Redesigning a nanobody against the acid stress protein IbaG

The starting design is a nanobody that meets IbaG, an acid stress protein from Gammaproteobacteria, with CDR2, CDR3 and the neighbouring framework.

Target sequence: MLGFASPCSSQLRTIPRLSNAVVSVNGMGMQVELIEQRLLEHFPSSDVKVNGDGSHFDVRVVSAAFLDLRAVKRQQLVYAAVNDWIKDGSLHAINIKALTPDEAQP

Starting nanobody: QVQLQESGGGLVQAGGSLRLSCAASGSISSPIVMGWYRQAPGKQRELVAAISPRGRTAYANSVKGRFTISRDNAANTVYLQMNSLKPEDTAVYYCNVGGFPGPPYLDHYWGQGTQVTVSS

Here is the predicted structure of the unmutated complex.
């Protein structure tokens, strides 16, 4: 939650937050879990893995939705899923690996 | 609106075969990815097979060599031929049409699901 008041400093807690404005204080920015959830909403039943440190994120999405799509189009679809966060600055840098299920196999 | 009509599920003995069909009707203006997903009790829904308008396919490793997806673009129908069925294939199978996030005309559409039960 907002951690700006005292005892004036709030402990970092997330409730399965819930939050709306400037969301978590556990880092003044985007969380891996938020990005994962958003991508799963936009690519149902996909394999999504996100790693990052709050400002730079590596995103891997494996989805049949990418069949017959070239890499640029796949990246555009992933960007579209999080574009609102890019526009407002919550998500600064994102590296995207967008693969079909066959491409993701060893 | 897109409407999906699934058929072909049922009870079958291990080693048997089933063929699932899913006809999509309604306001489909462009070819889109179609496929089958499945969900067993207590597990996440997983891809089984998908096919693009040009015929590119993807399969889960667990079904490669046993299942074959195909489509009839003129009928907007996707088929899943399931051979050499195993008890592990028991699940509700869902037809899916779409596959891209974005504007409403690119929405995902899901069938109600058809039960496939493979007895040992």
């Amino acid at each position: 939650m907002l951690g700006f008041a005292s005892p004036c400093s709030s402990q970092l807690r997330t409730i399965p937050r819930l939050s709306n404005a400037v969301v978590s204080v556990n880092g003044m920015g985007m969380q891996v879990e938020l990005i994962e959830q958003r991508l799963l909403e936009h690519f149902p039943s996909s394999d999504v893995k996100v790693n990052g440190d709050g400002s730079h994120f590596d995103v891997r999405v494996v989805s049949a939705a990418f069949l017959d799509l070239r890499a640029v189009k796949r990246q555009q679809l992933v960007y579209a899923a999080v574009n609102d966060w890019i526009k407002d600055g919550s998500l600064h840098a994102i590296n995207i690996k967008a693969l079909t299920p066959d491409e993701a196999q060893p | 609106q897109v409407q999906l009509q699934e058929s072909g599920g049922g009870l079958v003995q291990a080693g048997g075969s089933l063929r699932l069909s899913c006809a999509a009707s309604g306001s489909i203006s462009s070819p889109i990815v179609m496929g089958w997903y499945r969900q067993a009790p207590g597990k996440q829904r997983e891809l089984v097979a998908a096919i693009s308008p040009r015929g590119r396919t993807a399969y889960a490793n667990s079904v490669k060599g046993r299942f074959t997806i195909s489509r009839d673009n003129a009928a907007n129908t996707v088929y899943l031929q399931m051979n050499s069925l195993k008890p592990e294939d028991t699940a509700v199978y869902y037809c899916n049409v779409g596959g891209f996030p974005g504007p409403p005309y690119l929405d995902h559409y899901w069938g109600q699901g058809t039960q496939v039960t493979v007895s040992s």

Numbering runs sequentially along each chain, without an antibody scheme. CDR2 sits against target L67, D68 and P101, while CDR3 covers target F43, P44, A65 and L69. The framework adds contacts with target S45, A64, P101, D102 and Q105.

None of these binders has been made or assayed, and all structures and binding effects are predictions. Each variant is compared with the parent sequence, meaning the best design so far, and every replacement is in the binder.

1. S52->W replaces a CDR2 serine that packs against target D68 and hydrogen-bonds to it. The modelled interface deteriorates, and no reliable pose emerges. An indole probably cannot fit where the small hydroxyl meets the carboxylate.

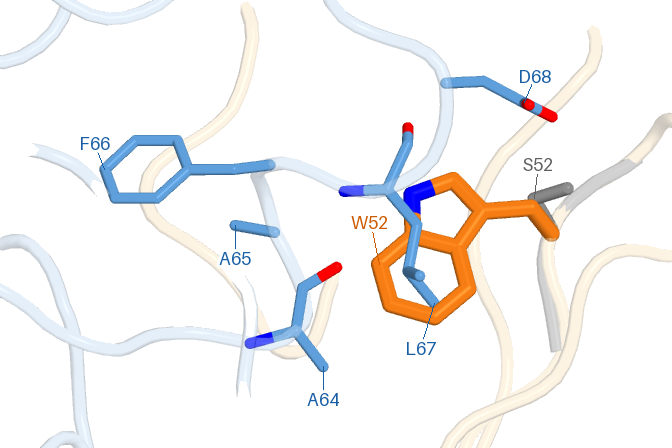
S52->W near target A64 to D68, with the old side chain gray, the new one orange and the target blue. Only one of the repeated predictions is pictured each time, with dashes for its possible hydrogen bonds; some don't hold up in repeat predictions, and the text doesn't count them.

2. A50->G removes a CDR2 methyl group that grazes target A64 and L67. The replacement is predicted to be harmful. With no dependable pose to inspect, I can only suggest that the methyl fills a small space or steadies its strand.

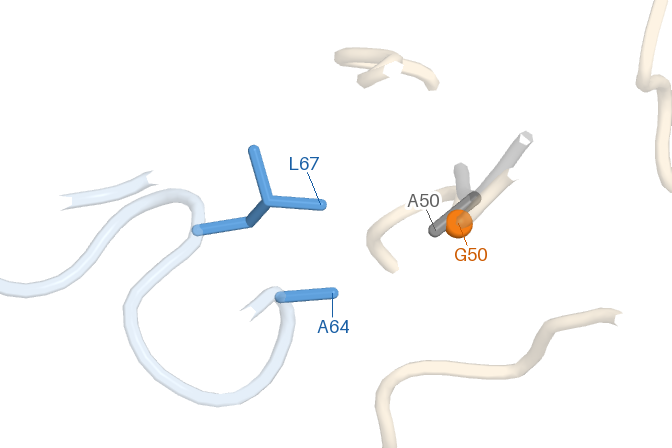
A50->G beside target A64 and L67.

3. A50->S adds a hydroxyl to the same alanine, at the edge of target A64 and L67. The modelled interface deteriorates and the binder's placement becomes uncertain. Shedding water from a hydroxyl may be costly beside these nonpolar neighbours.

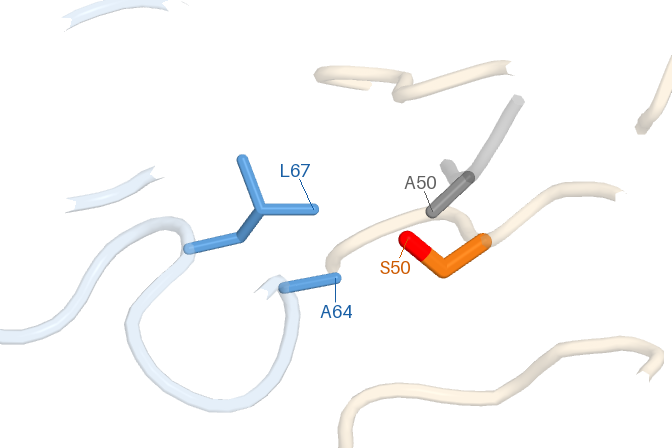
A50->S with target A64 and L67.

4. R54->P and Y59->N change two CDR2 residues: the arginine lies against target D68, and the tyrosine brushes target D102 and Q105. The pair is predicted to be harmful and yields no trustworthy pose. Proline could distort the loop, or the aromatic ring could be missed.

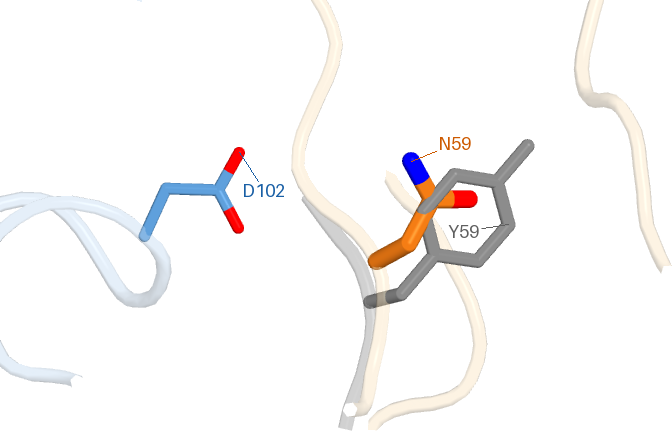
Y59->N near target D102.

5. A58->W enlarges a CDR2 alanine resting on target L67 and P101. The modelled interface deteriorates, leaving the docking unresolved. Tryptophan is probably too bulky for the space between those residues.

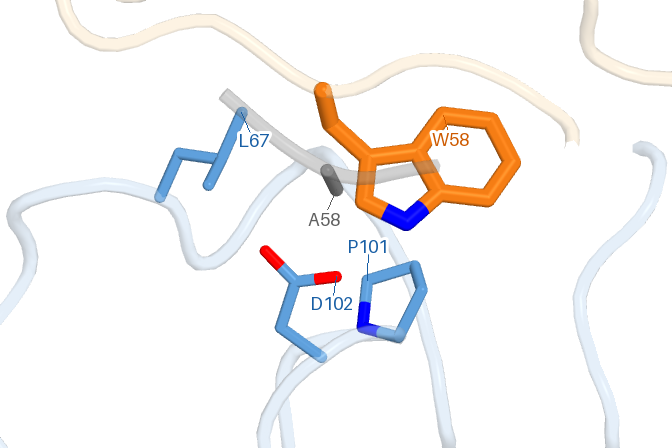
A58->W among target L67, P101 and D102.

6. P104->N replaces a CDR3 proline that has no persistent target contact. The modelled interface improves, and this becomes the parent sequence. The asparagine makes no steady contact either, so any explanation is indirect, perhaps a freer loop backbone.

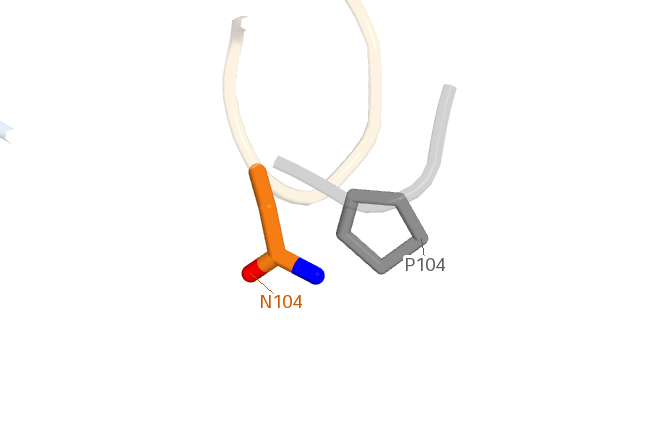
P104->N, with no target residue near enough to draw.

7. R56->K, A58->L and H108->W arrive together. In CDR2, R56 forms a salt bridge with target D68 and A58 rests on target L67 and P101; in CDR3, H108 lies on target P44. The combination is predicted to be helpful and is carried forward. K56 gives up the salt bridge but packs against target L67 and D68, while L58 extends to target D102. W108 covers target P44 and A65 and hydrogen-bonds to the backbone of target H42. Binder S52 also gains contact with target L67. Fuller packing is a plausible reason, though no single replacement can take the credit.

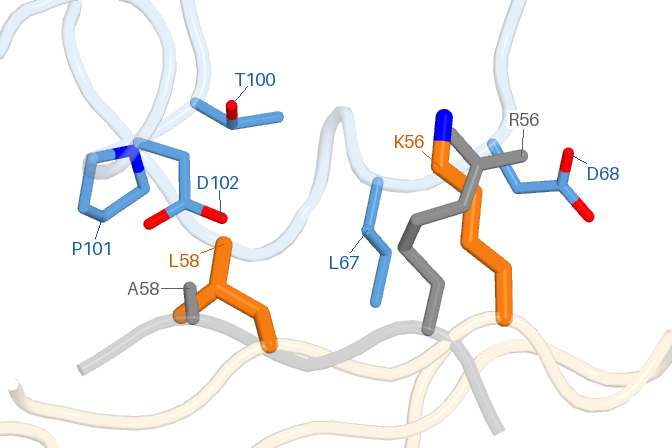
A58->L and R56->K with target L67, D68 and T100 to D102.

8. I32->L alters a CDR1 residue that skims target A65 and L69, and Y105->L a CDR3 residue without steady contact. The pair is predicted to be harmless but no help, so the parent sequence stays. L32 loses its light contacts and L105 grazes target H42 and L77. Binder F100 leaves target K73, and binder L106 leaves target L77. These shifts may be minor or may cancel.

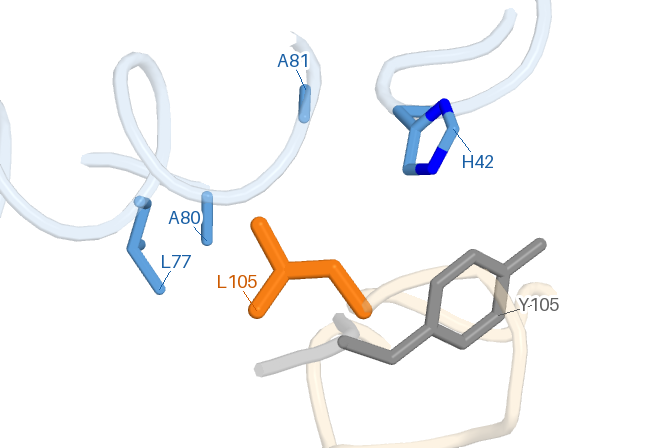
Y105->L near target H42, L77, A80 and A81.

9. Y59->W enlarges the CDR2 tyrosine, which only just reaches target D102. The modelled interface deteriorates. The tryptophan finds no lasting target contact, and so small a loss hardly explains the result. Tyrosine may suit the local fold better than either substitute tried.

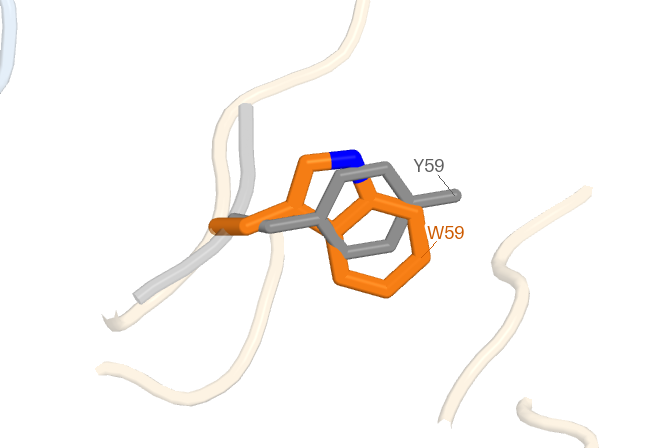
Y59->W, with no target residue within drawing range.

10. L58->F in CDR2 accompanies N104->I and L106->V in CDR3. L58 packs against target L67, P101 and D102, N104 grazes target A80, and L106 lies on target L77. Together the replacements are predicted to be harmful. The CDR3 pair keep their partners, but F58 loses target L67. Framework L47 also loses target A64, although binder V33 gains it. As with tryptophan, an aromatic ring at 58 may fit poorly, but its effect is not isolated here.

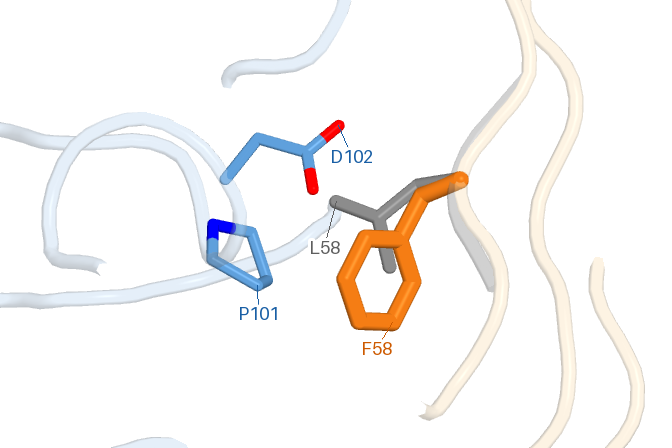
L58->F beside target P101 and D102.

11. V33->R, S52->T and R54->N span CDR1 and CDR2. V33 lies on target A65, S52 touches target L67 and hydrogen-bonds to target D68, and R54 forms a salt bridge with that aspartate. The modelled interface deteriorates sharply, with no credible pose. A long, charged side chain at 33 or a branched one at 52 could crowd the site, but the causes cannot be separated.

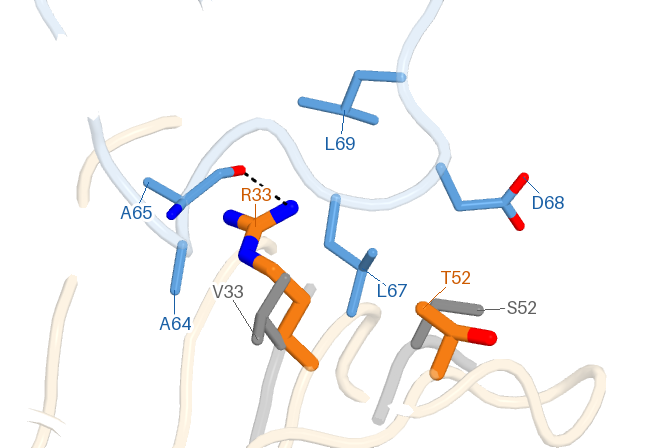
V33->R and S52->T with target A64, A65 and L67 to L69.

12. V33->N and I51->H replace the valine on target A65 and a CDR2 isoleucine that brushes target L67. This variant is predicted to be harmful. N33 hydrogen-bonds to the backbone of target L67, and H51 remains a marginal contact. The new bond may not repay the lost nonpolar packing, or histidine may disturb CDR2.

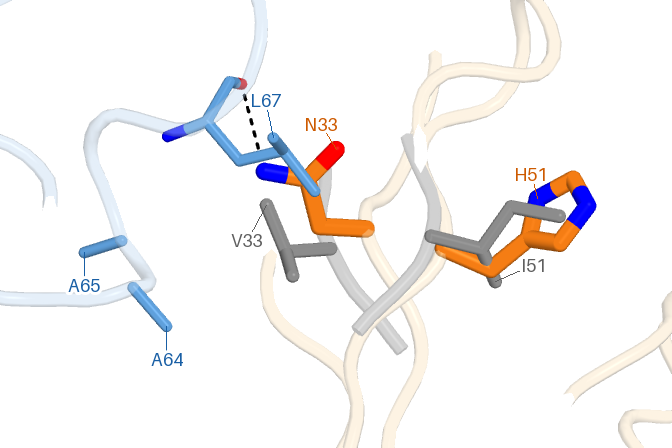
V33->N and I51->H near target A64, A65 and L67.

13. S29->D in CDR1 and G98->I in CDR3 change residues with no regular target partners. The modelled interface improves, and both enter the parent sequence. D29 still makes no steady contact, whereas I98 packs against target A65. Binder N104 settles onto target A80, and binder F100 loses target K73 and L77. Covering the alanine is the more visible explanation, though a contribution from D29 cannot be excluded.

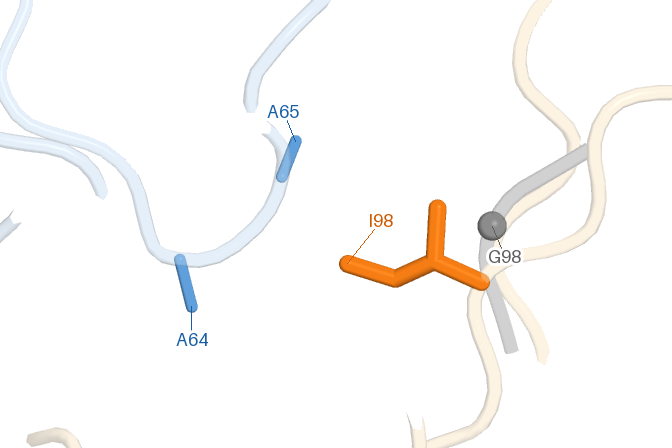
G98->I beside target A64 and A65.

14. A50->R puts a long, charged side chain where alanine lightly touches target A64 and L67. The replacement is predicted to be very harmful. The arginine packs against target A64 and A65, but the whole pose shifts: binder Y37 trades target S45 for P44, L47 loses target P101, and L58 loses target D102. The binder apparently has to move to make room.

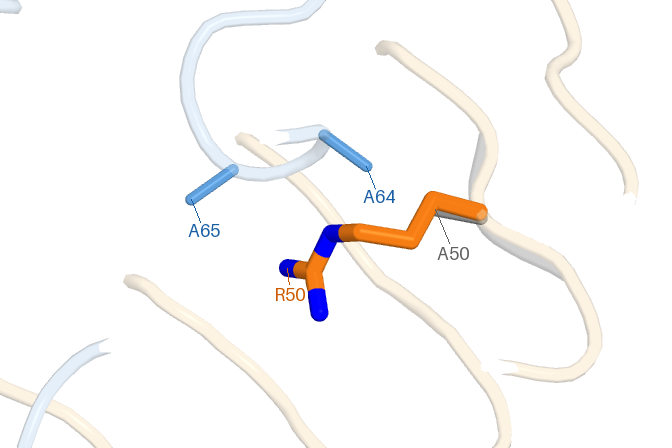
A50->R with target A64 and A65.

15. W108->Q removes the CDR3 indole that covers target F43, P44 and A65 and hydrogen-bonds to the backbone of target H42. The modelled interface deteriorates severely. Glutamine retains target P44 and bonds to its backbone, but loses the other partners. Since a hydrogen bond is still made, the broad ring surface is probably what is missed.

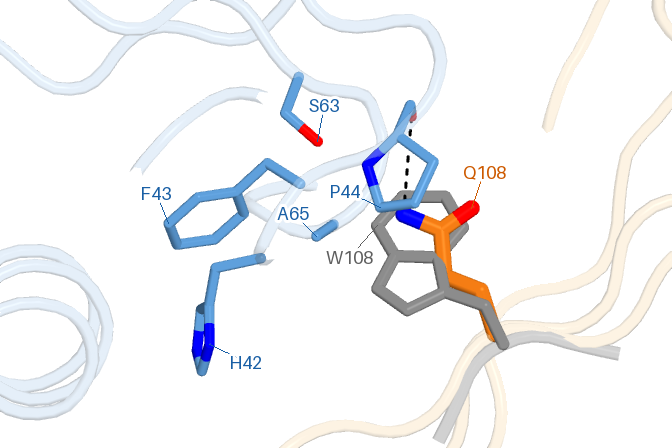
W108->Q among target H42, F43, P44, S63 and A65.

16. Y105->S shrinks a CDR3 tyrosine that now grazes target L77. The replacement is predicted to be helpful and is retained. Serine touches that leucine just as lightly, while binder L106 gains target A65 and N104 loses its packing against target A80. The loop may settle differently, as the contacts at 105 itself explain little.

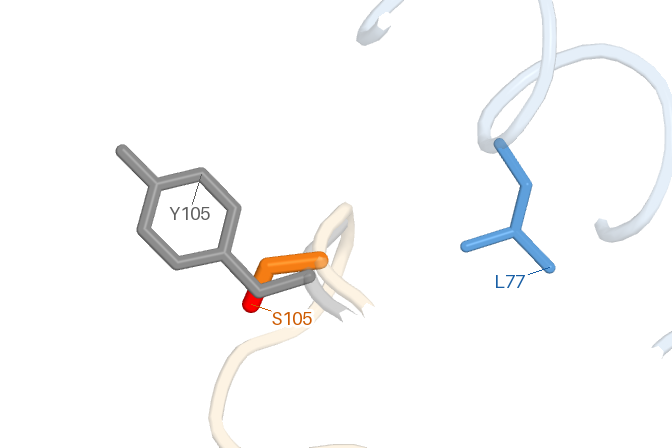
Y105->S beside target L77.

17. M34->E, L58->I and S105->L alter all three CDRs. M34 has no steady target contact, L58 packs against target L67, T100 and P101, and S105 brushes target L77. The modelled interface is essentially unchanged, and the parent sequence stands. E34 stays out of contact, L105 stays marginal, and I58 keeps target L67 and P101 while exchanging T100 for D102. Binder Y59 and N61 gain backbone hydrogen bonds to target Q105, but binder P103 loses one to target K73. Isoleucine seems able to do leucine's job at 58.

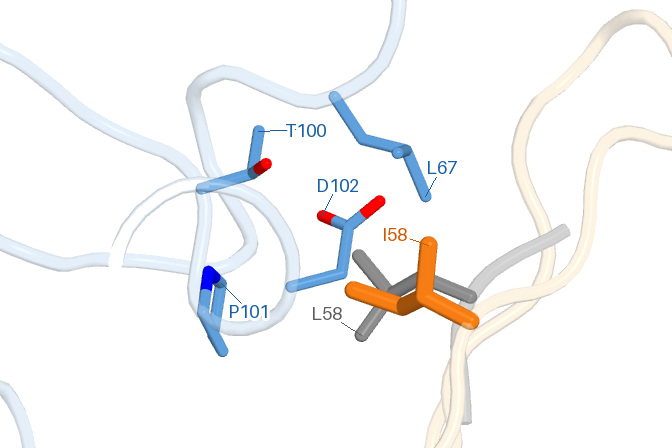
L58->I with target L67 and T100 to D102.

18. I51->L and R54->N in CDR2 come with N104->T in CDR3. I51 skims target L67, R54 makes its salt bridge with target D68, and N104 lightly touches target K73, Q76, L77 and A80. The set is predicted to be harmless, without any gain, and is not adopted. The light contacts persist, and N54 hydrogen-bonds to target D68. A neutral donor thus seems adequate at 54, which points toward the other two replacements in variant 11.

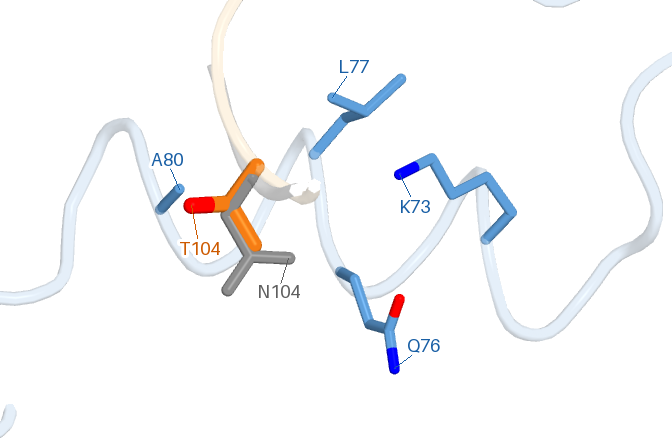
N104->T near target K73, Q76, L77 and A80.

The best design is variant 16, carrying S29->D, R56->K, A58->L, G98->I, P104->N, Y105->S and H108->W. Its modelled interface is much improved over the start and is predicted with confidence.

Final nanobody: QVQLQESGGGLVQAGGSLRLSCAASGSIDSPIVMGWYRQAPGKQRELVAAISPRGKTLYANSVKGRFTISRDNAANTVYLQMNSLKPEDTAVYYCNVIGFPGPNSLDWYWGQGTQVTVSS

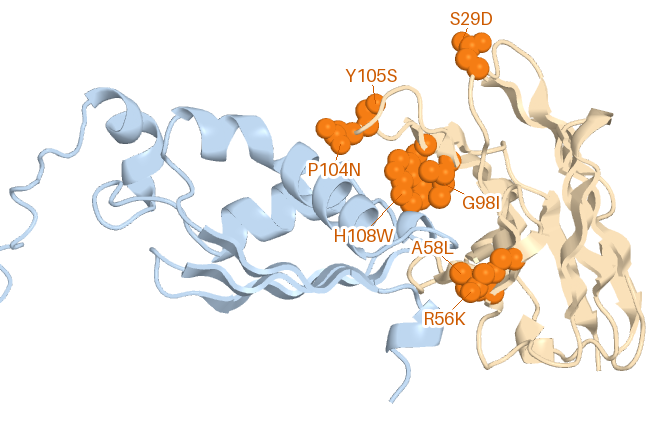
The final complex, with the target pale blue, the binder pale orange and the changed side chains as orange spheres.

The predictions favor nonpolar coverage of target F43, P44, A65, L67 and P101, alongside hydrogen bonding to target D68. In binder CDR3, that means tryptophan at 108, supported by I98 against target A65 and L106 against target F43, A65 and L77. Asparagine is preferred to proline at 104, and serine to tyrosine at 105, probably through loop shape. In CDR2, the predictions favor alanine at 50, serine at 52, a donor such as arginine or asparagine at 54, and leucine or isoleucine at 58, with K56 and Y59 retained. Framework Y37, L47 and N61 complete the interface.

The changes to avoid are glycine, serine or arginine at 50, tryptophan at 52, 58 or 59, and glutamine at 108. Phenylalanine at 58 and polar residues at 33 also look unfavorable, though they appear only in combination with other replacements.